# A minibinder for an HxlR family transcriptional regulator from Halobacteria

Target sequence: MSSTESRLTHGWNGTVAHPQASLISMTDLFGRKWCPVVLYRVLRDGPMGFSELKRDIDGISGKMLTESLDTLETGYGLVERSVVSDRPFRVTYEPTERGESLDPLLGEMLDWATEHMDPEVA

Starting binder: MSKKKKLSKEERKFLIKLFKEQDQGVLEDIKENEDGEITEEELEALSKLYPEVGKRFEEYRKKNQ

Computed backbone of the complex, before any changes:
């Protein structure tokens, strides 16, 4: 597992201009059940195709995966697709640079959830 | 149950044909669904993710009006 990451310096000391508005904006992404899960798999195991993602994410439907990928790619620019074969046509999804920048945040969220939320229930 | 309208079997077959040219992984997922489980909501989502499929499917529906 690669844990090498470029950390951006940020001024979290109470000087963020609009913390309420910023947190509300983040709920459009992280308040969606499947988007953080799909992003995590793409960051961890990408490039991945549609059927691979659906198979590897327990409980996700084709509809939910489709909506999540559209949100992540078109809505936020966090993943991108590549055609990796044209006979048969196969598409994979991989993180964008912007998507990779969320990896430390997802890591912190997972650490906190493991410590405080007891997520072992499926 | 009337809240989610499903595509007809003929429409599903056409959608499968379109994904053969766009993304085999999606085609494989569609084929694994039993009982024609493609809803209008799923088609809308797929059309956003694959705009060329959405365009061609819309043309198909207008041709069959």
């Amino acid at each position: 597992m690669s844990s090498t990451e470029s950390r951006l310096t940020h001024g979290w000391n109470g000087t963020v201009a609009h913390p309420q508005a910023s947190l509300i904006s983040m709920t459009d992404l992280f308040g969606r059940k499947w988007c953080p899960v799909v992003l995590y798999r793409v960051l961890r195991d990408g490039p991945m195709g549609f059927s691979e993602l659906k198979r590897d994410i327990d409980g996700i439907s084709g509809k939910m995966l489709t909506e999540s990928l559209d949100t992540l790619e078109t809505g936020y620019g966090l993943v991108e697709r590549s055609v990796v074969s044209d006979r048969p046509f196969r598409v994979t999804y991989e993180p964008t640079e912007r998507g990779e920048s969320l990896d430390p945040l997802l890591g912190e969220m997972l650490d906190w959830a493991t410590e405080h939320m007891d997520p072992e229930v499926a | 149950m009337s809240k989610k309208k499903k595509l007809s079997k003929e429409e599903r077959k056409f959608l499968i044909k379109l994904f053969k040219e766009q993304d085999q992984g999606v085609l494989e997922d569609i084929k694994e669904n039993e009982d024609g489980e493609i809803t209008e909501e799923e088609l809308e989502a797929l059309s956003k993710l694959y705009p060329e499929v959405g365009k061609r499917f819309e043309e198909y529906r207008k041709k069959n009006q």

All structures and binding outcomes described here were computed, and none was measured.

## Helices 1 and 2 of the binder

The first variant changed Q to Y at position 24, and the predicted effect was negative. In helix 2 of the starting design, Q24 lay against the target's P88 and R90 and shared a backbone hydrogen bond with its F89. The variant could not be placed reliably, so the ring's contacts were unknown. The starting design remained the template, the best design so far and the basis for the next variant.

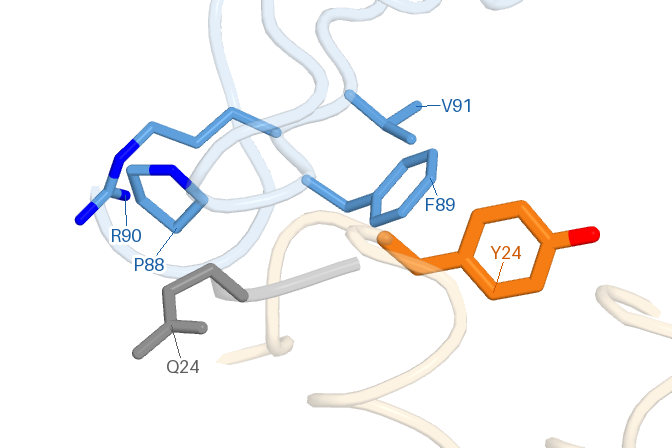
Q to Y at position 24, overlaid on the template's pose, with the old side chain gray, the new one orange and target P88, F89, R90 and V91 blue. Here and below, any dashes link polar atoms that lie close in one sampled model; some don't hold up in repeat predictions, and the text doesn't count them.

Q to E at position 22, in helix 1, was predicted to be tolerated, with no real change in standing. Both side chains only grazed target F89 and V91, so the added charge probably had little to act on. The template kept Q22.

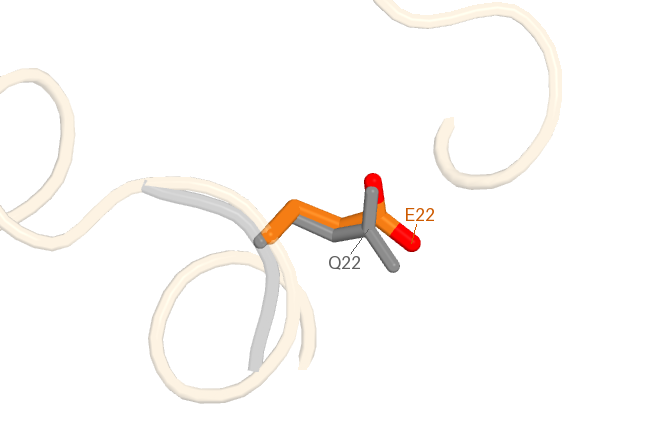
Q to E at position 22, with no target residue near enough to be drawn.

The calculation disfavored E to L at position 21. This helix 1 glutamate had only brushed target F89, and the variant had no dependable pose. Leucine can suit an aromatic neighbor, and so slight an original contact did not explain the decline.

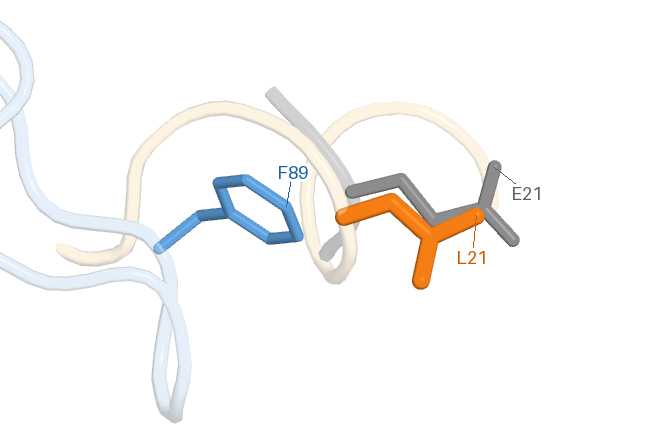
E to L at position 21, overlaid on the template's pose near target F89.

A variant with E to Q at position 28 and E to D at position 42 scored below the template. Binder E28, in helix 2, had formed a salt bridge with target R90, while E42, in helix 3, had scarcely reached target K63. Neutral glutamine cannot keep a salt bridge, a plausible cost, but the placement was uncertain and the mutations were not separated.

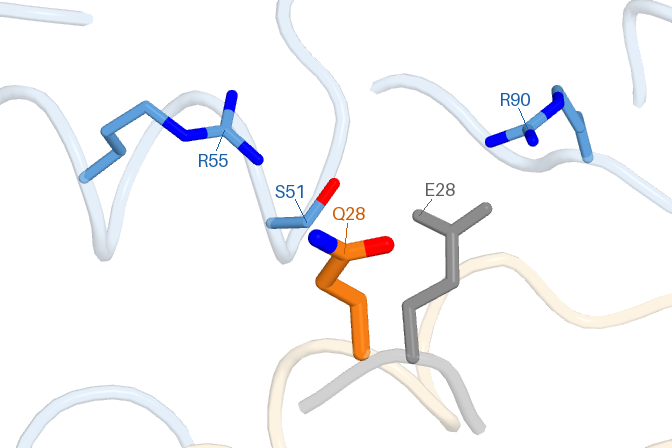
E to Q at position 28, overlaid on the template's pose beside target S51, R55 and R90.

For D to Y at position 29, the predicted effect was strongly positive. The helix 2 aspartate had rested on target F50 and K54, forming a salt bridge with the lysine. Tyrosine gave up that bridge, still packed on both residues and also reached target G62. A broad ring probably covered the phenylalanine, the lysine's hydrocarbon stem and the exposed backbone at glycine better than a small acid could. Elsewhere, binder E32 paired with target R55 and binder E42 settled on target G62, while binder E41 lost its salt bridge to target K63. This variant became the template.

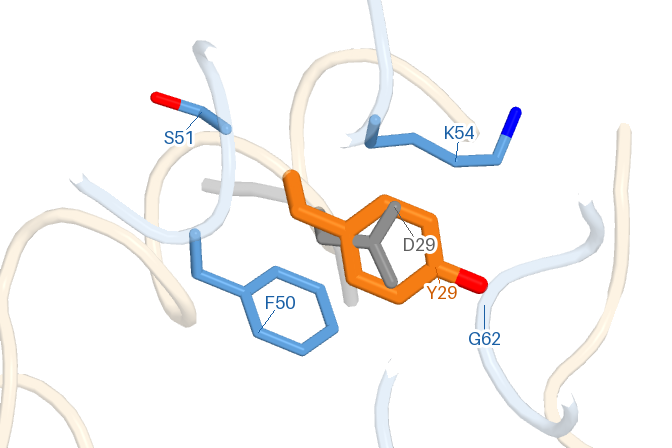
D to Y at position 29, with target F50, S51, K54 and G62.

## The binder's 21–24 stretch and the target's 88–91 segment

Combining E to L at position 21 with D to E at position 23 was predicted to be severely damaging. Binder D23, in the loop before helix 2, had packed on target V91 and hydrogen-bonded to its backbone. An extra methylene may have spoiled that geometry. However, no trustworthy pose emerged, and L21 had already been disfavored alone.

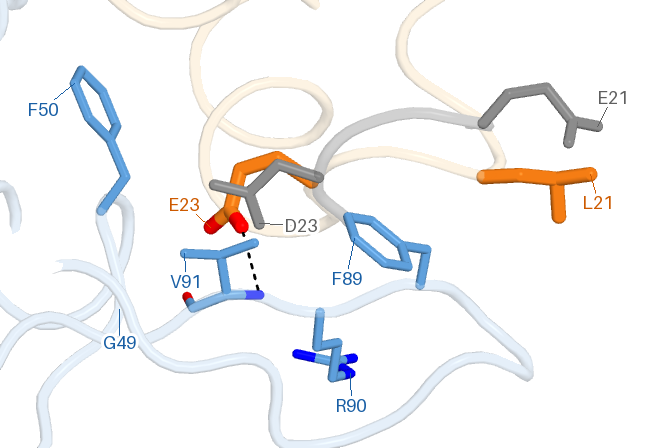
D to E at position 23 and E to L at position 21, with target G49, F50, F89, R90 and V91.

Q to Y at position 24, now on the Y29 template, scored far below it. Glutamine's contacts with target P88, F89 and R90 were again at stake, and the tyrosine variant again lacked a reliable placement.

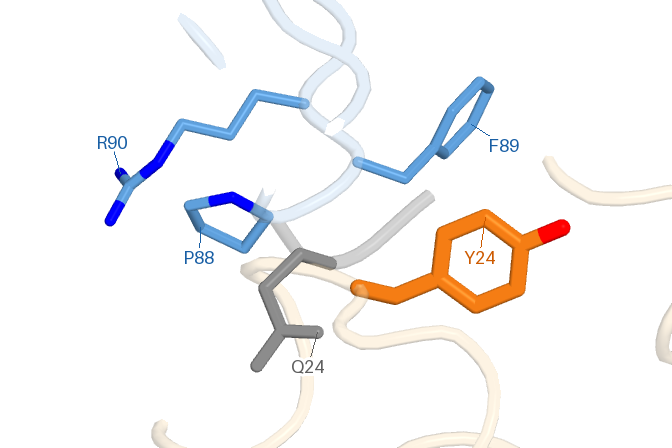
Q to Y at position 24, with target P88, F89 and R90.

The next variant joined K to E at position 13, Q to Y at position 24 and E to D at position 41, and was strongly disfavored by the calculation. Binder K13, in helix 1, had made no lasting target contact, and E41, in helix 3, had leaned on target K63. The binding mode was unresolved. Since Y24 alone had caused a large drop on this template, the result said little about the other mutations.

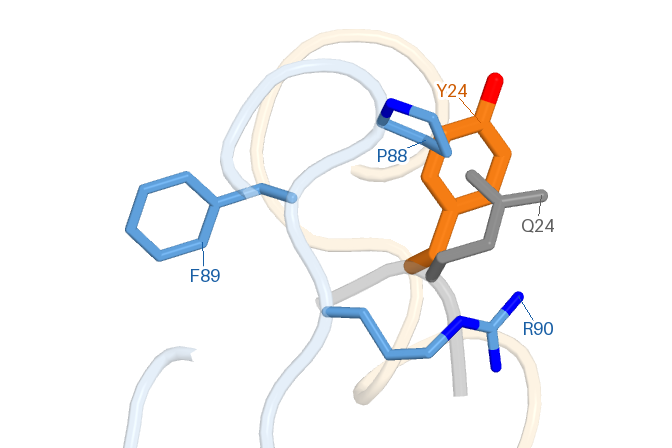
Q to Y at position 24, overlaid on the template's pose beside target P88, F89 and R90.

## Helix 3 and other binder positions

L to R at position 49 had a negative predicted effect. The helix 3 leucine had packed against target T66, L69, D70 and R81, with a hydrogen bond from its backbone to R81. Arginine kept the packing on T66, L69 and D70, formed salt bridges with target D70 and E73, and packed on and hydrogen-bonded to target Y93. However, it lost leucine's contacts with R81 and brought a positive charge close to that arginine. Binder D23 also lost its hydrogen bond to target V91. Repulsion and these losses may have outweighed the new ion pairs, and L49 stayed.

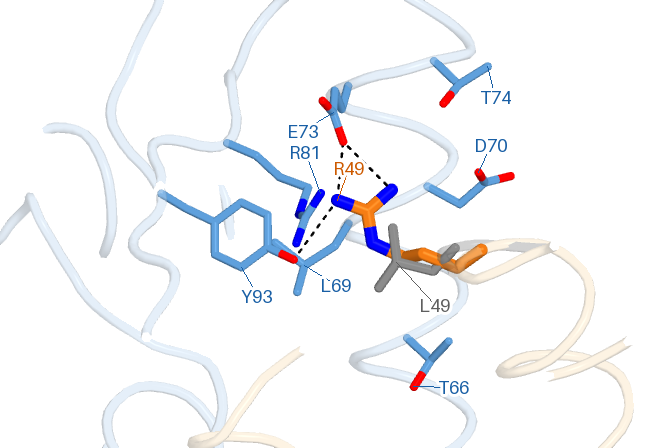
L to R at position 49, with target T66, L69, D70, E73, T74, R81 and Y93.

Together, I to L at position 16, E to D at position 41 and Y to W at position 60 were predicted to be advantageous. Position 16, in helix 1, and position 60, in helix 4, had no steady target contact before or after. The shorter D41 still packed on target K63, and binder E42 slipped off target G62. These contacts did not account for the gain, and no single mutation could be credited. All three entered the template.

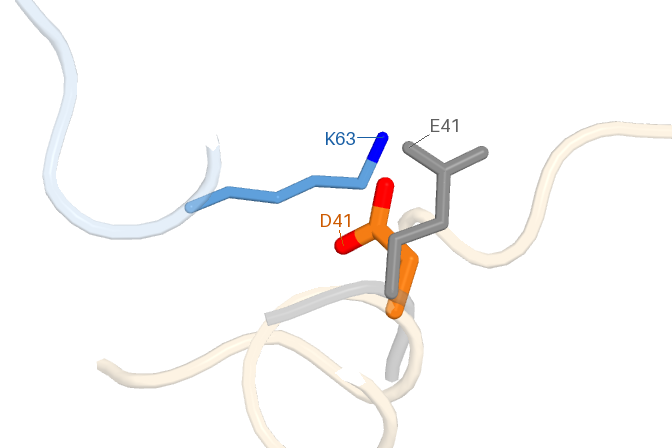
E to D at position 41, with target K63.

On this updated template, Q to Y at position 24 was predicted to be highly damaging. Glutamine had still sat along target P88, F89 and R90, and the variant gave no pose firm enough to reveal a cause.

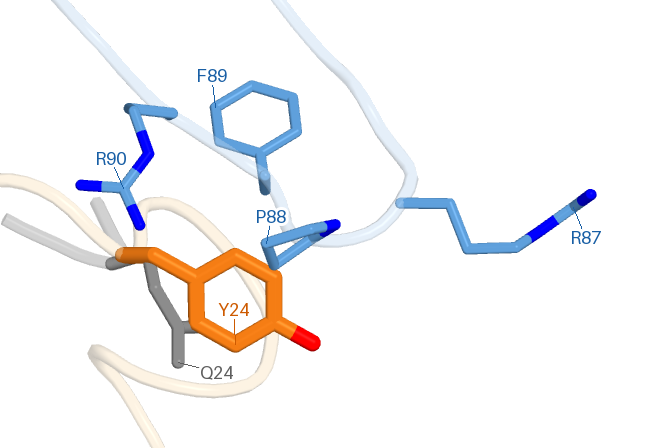
Q to Y at position 24, overlaid on the template's pose beside target R87, P88, F89 and R90.

V to F at position 26 with D to E at position 41 scored far below the template. In helix 2, F26 packed on target F50 as valine had, and E41 regained a salt bridge with target K63. Meanwhile, binder E28 lost a hydrogen bond to target S51, and binder L46 came away from target T66. The larger ring may have shifted the binder, though its effect was not isolated.

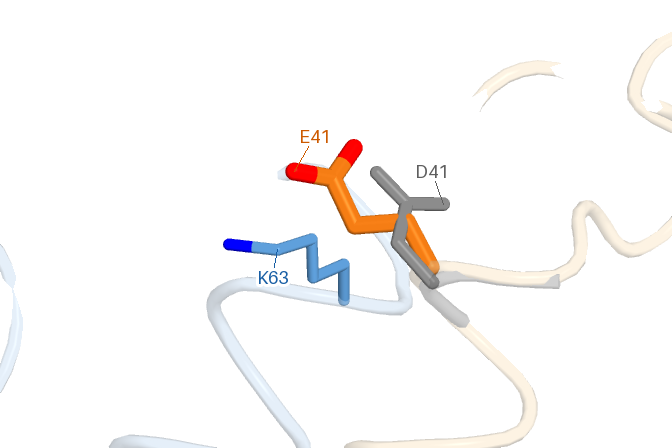
D to E at position 41, with target K63.

The calculation favored Q to I at position 22 paired with E to L at position 42. Like glutamine, I22 made only glancing contact with target F89 and V91. Binder E42 had packed on target K63, whereas L42 covered both G62 and K63, and binder Q24 gained packing on target F89. Leucine plausibly suited the glycine surface and the lysine's nonpolar stem, although either mutation could have contributed. Both were carried into the template.

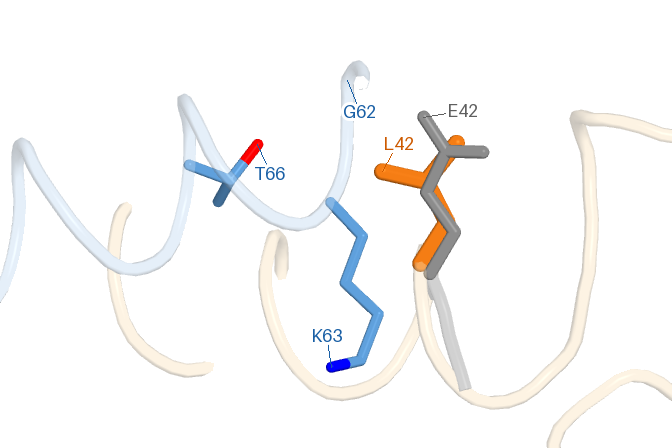
E to L at position 42, with target G62, K63 and T66.

A variant carrying Y to L at position 29, K to R at position 48 and L to A at position 49 had a strongly negative predicted effect. In the template, Y29 packed on target F50, K54 and G62 and by now also hydrogen-bonded to the G62 backbone. Binder L49 covered the patch around target L69, while K48 hardly met target D70. No convincing pose was found. Shrinking two well-packed side chains at once was a likely cause, but their shares were unknown.

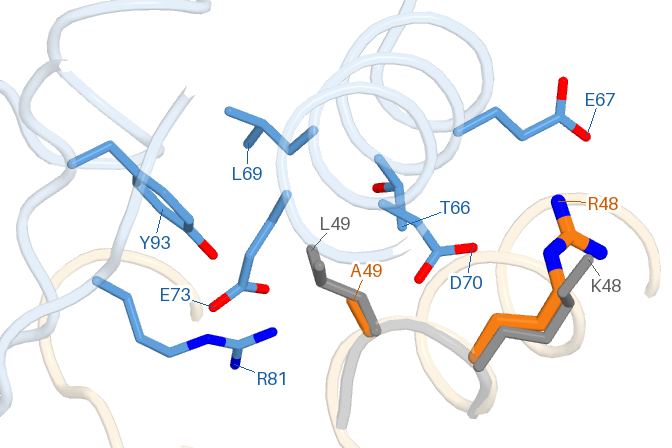
L to A at position 49 and K to R at position 48, overlaid on the template's pose beside target T66, E67, L69, D70, E73, R81 and Y93.

## Helix 2 and the surrounding interface

G to D at position 25, D to E at position 41 and W to Y at position 60 were jointly disfavored by the calculation. The helix 2 glycine had only skimmed target F50, S51 and R90. Aspartate packed on target G49, F50 and S51, hydrogen-bonded to the backbone of the latter two, and formed a salt bridge with R90, but it also approached the like-charged target E52. Position 41 still packed on target K63, and position 60 had no steady contact. Repulsion or the cost of stripping water from the acid may have mattered, as may reversing two mutations from an earlier gain.

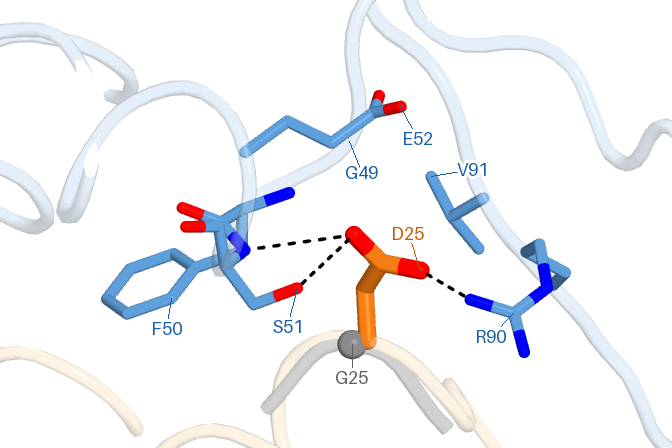
G to D at position 25, with target G49, F50, S51, E52, R90 and V91.

Q to Y at position 24, on the template containing I22 and L42, was predicted to be tolerated and scored about level with it. Tyrosine kept the packing on target P88 and R90 and the backbone hydrogen bond with F89, losing only the packing on F89. A backbone bond needs no particular side chain, and evidently the ring could fit. Its earlier penalties thus seemed to depend on the rest of the binder, in a way the contacts left unexplained. Q24 was retained.

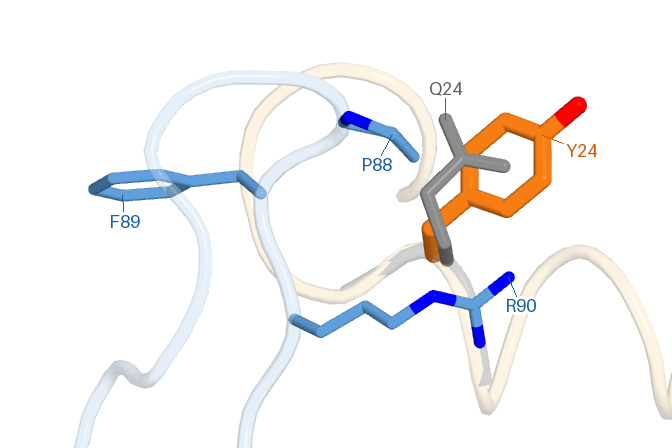
Q to Y at position 24, with target P88, F89 and R90.

## Target helices around K63 and the strands beside them

The predicted effect was negative for E to A at position 28, L to W at position 42 and K to R at position 48 together. Alanine gave up E28's hydrogen bond to target S51 and salt bridge with target R90. Binder W42 kept the packing on target G62 and K63 and added hydrogen bonds to the G62 backbone and T66. Binder R48 formed a salt bridge with target D70, and binder A45 gained packing on target E67. The loss at position 28 may have outweighed these additions, consistent with the earlier Q28 variant, though neither isolated it.

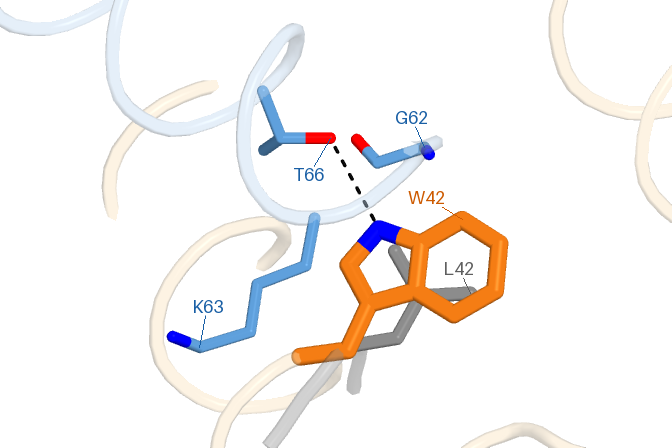
L to W at position 42, with target G62, K63 and T66.

L to D at position 42 with Y to I at position 50 was predicted to be very damaging, and the complex could not be modelled with confidence. Aspartate replaced the leucine on target G62 and K63 with a short, charged group. Binder Y50, in the loop after helix 3, had hydrogen-bonded to target Y93 in the starting design but now only skirted target R81, V91 and Y93. Lost nonpolar packing at position 42 was plausible, but removing the tyrosine could also have mattered.

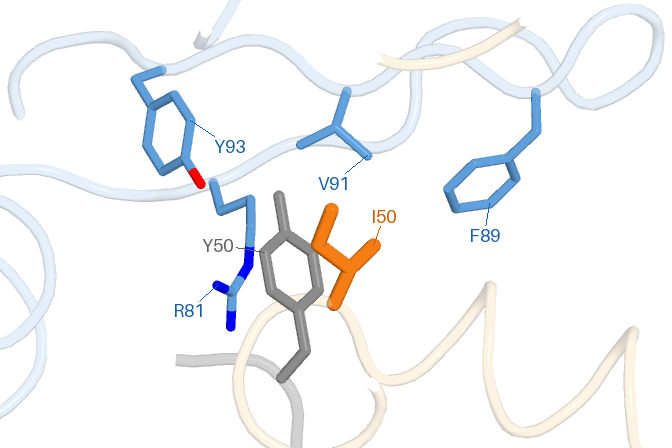
Y to I at position 50, with target R81, F89, V91 and Y93.

## The resulting design and the target's preferences

The best design was the template carrying L16, I22, Y29, D41, L42 and W60. It scored far above the starting design, and its interface was predicted with confidence.

Final binder: MSKKKKLSKEERKFLLKLFKEIDQGVLEYIKENEDGEITEDLLEALSKLYPEVGKRFEEWRKKNQ

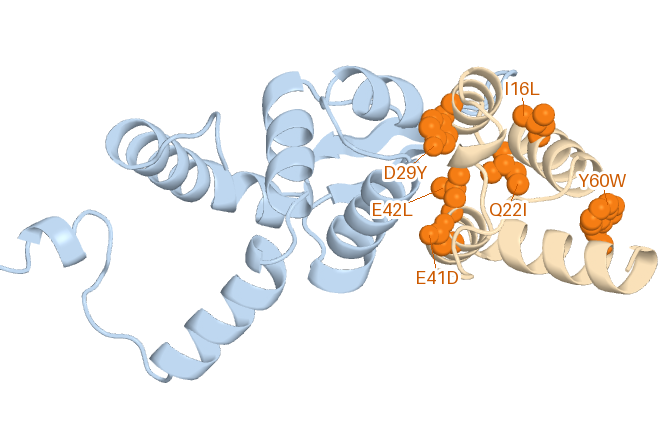
The whole final complex, with the target pale blue, the binder pale orange and side chains that differ from the start as orange spheres.

The predictions favored tyrosine at binder position 29, spanning target F50, K54 and G62, and this was the only gain traced to a single mutation. They also favored leucine over arginine at position 49, against target T66, L69, D70 and R81. Nonpolar side chains completed the modelled packing, with V26 on target F50, L42 on target G62 and K63, and A45 and L46 on target T66.

The favored polar contacts came from binder D23 to the backbone of target V91, from the backbone of Q24 to target F89, and from E28 to target S51 and R90. Binder D41 rested on target K63 without a salt bridge. Glutamine was the safer choice at position 24, where tyrosine was tolerated on only one template.

On the evidence of single mutations, the predictions argued against leucine at position 21 and a positive charge at position 49 beside target R81. Less certainly, because the mutations came in groups, they argued against lengthening D23, placing an acid at position 25, enlarging V26, neutralizing E28, putting aspartate at position 42, or shrinking Y29 and L49. Added salt bridges repeatedly failed to improve predicted binding, which was best with close packing and the existing hydrogen bonds preserved.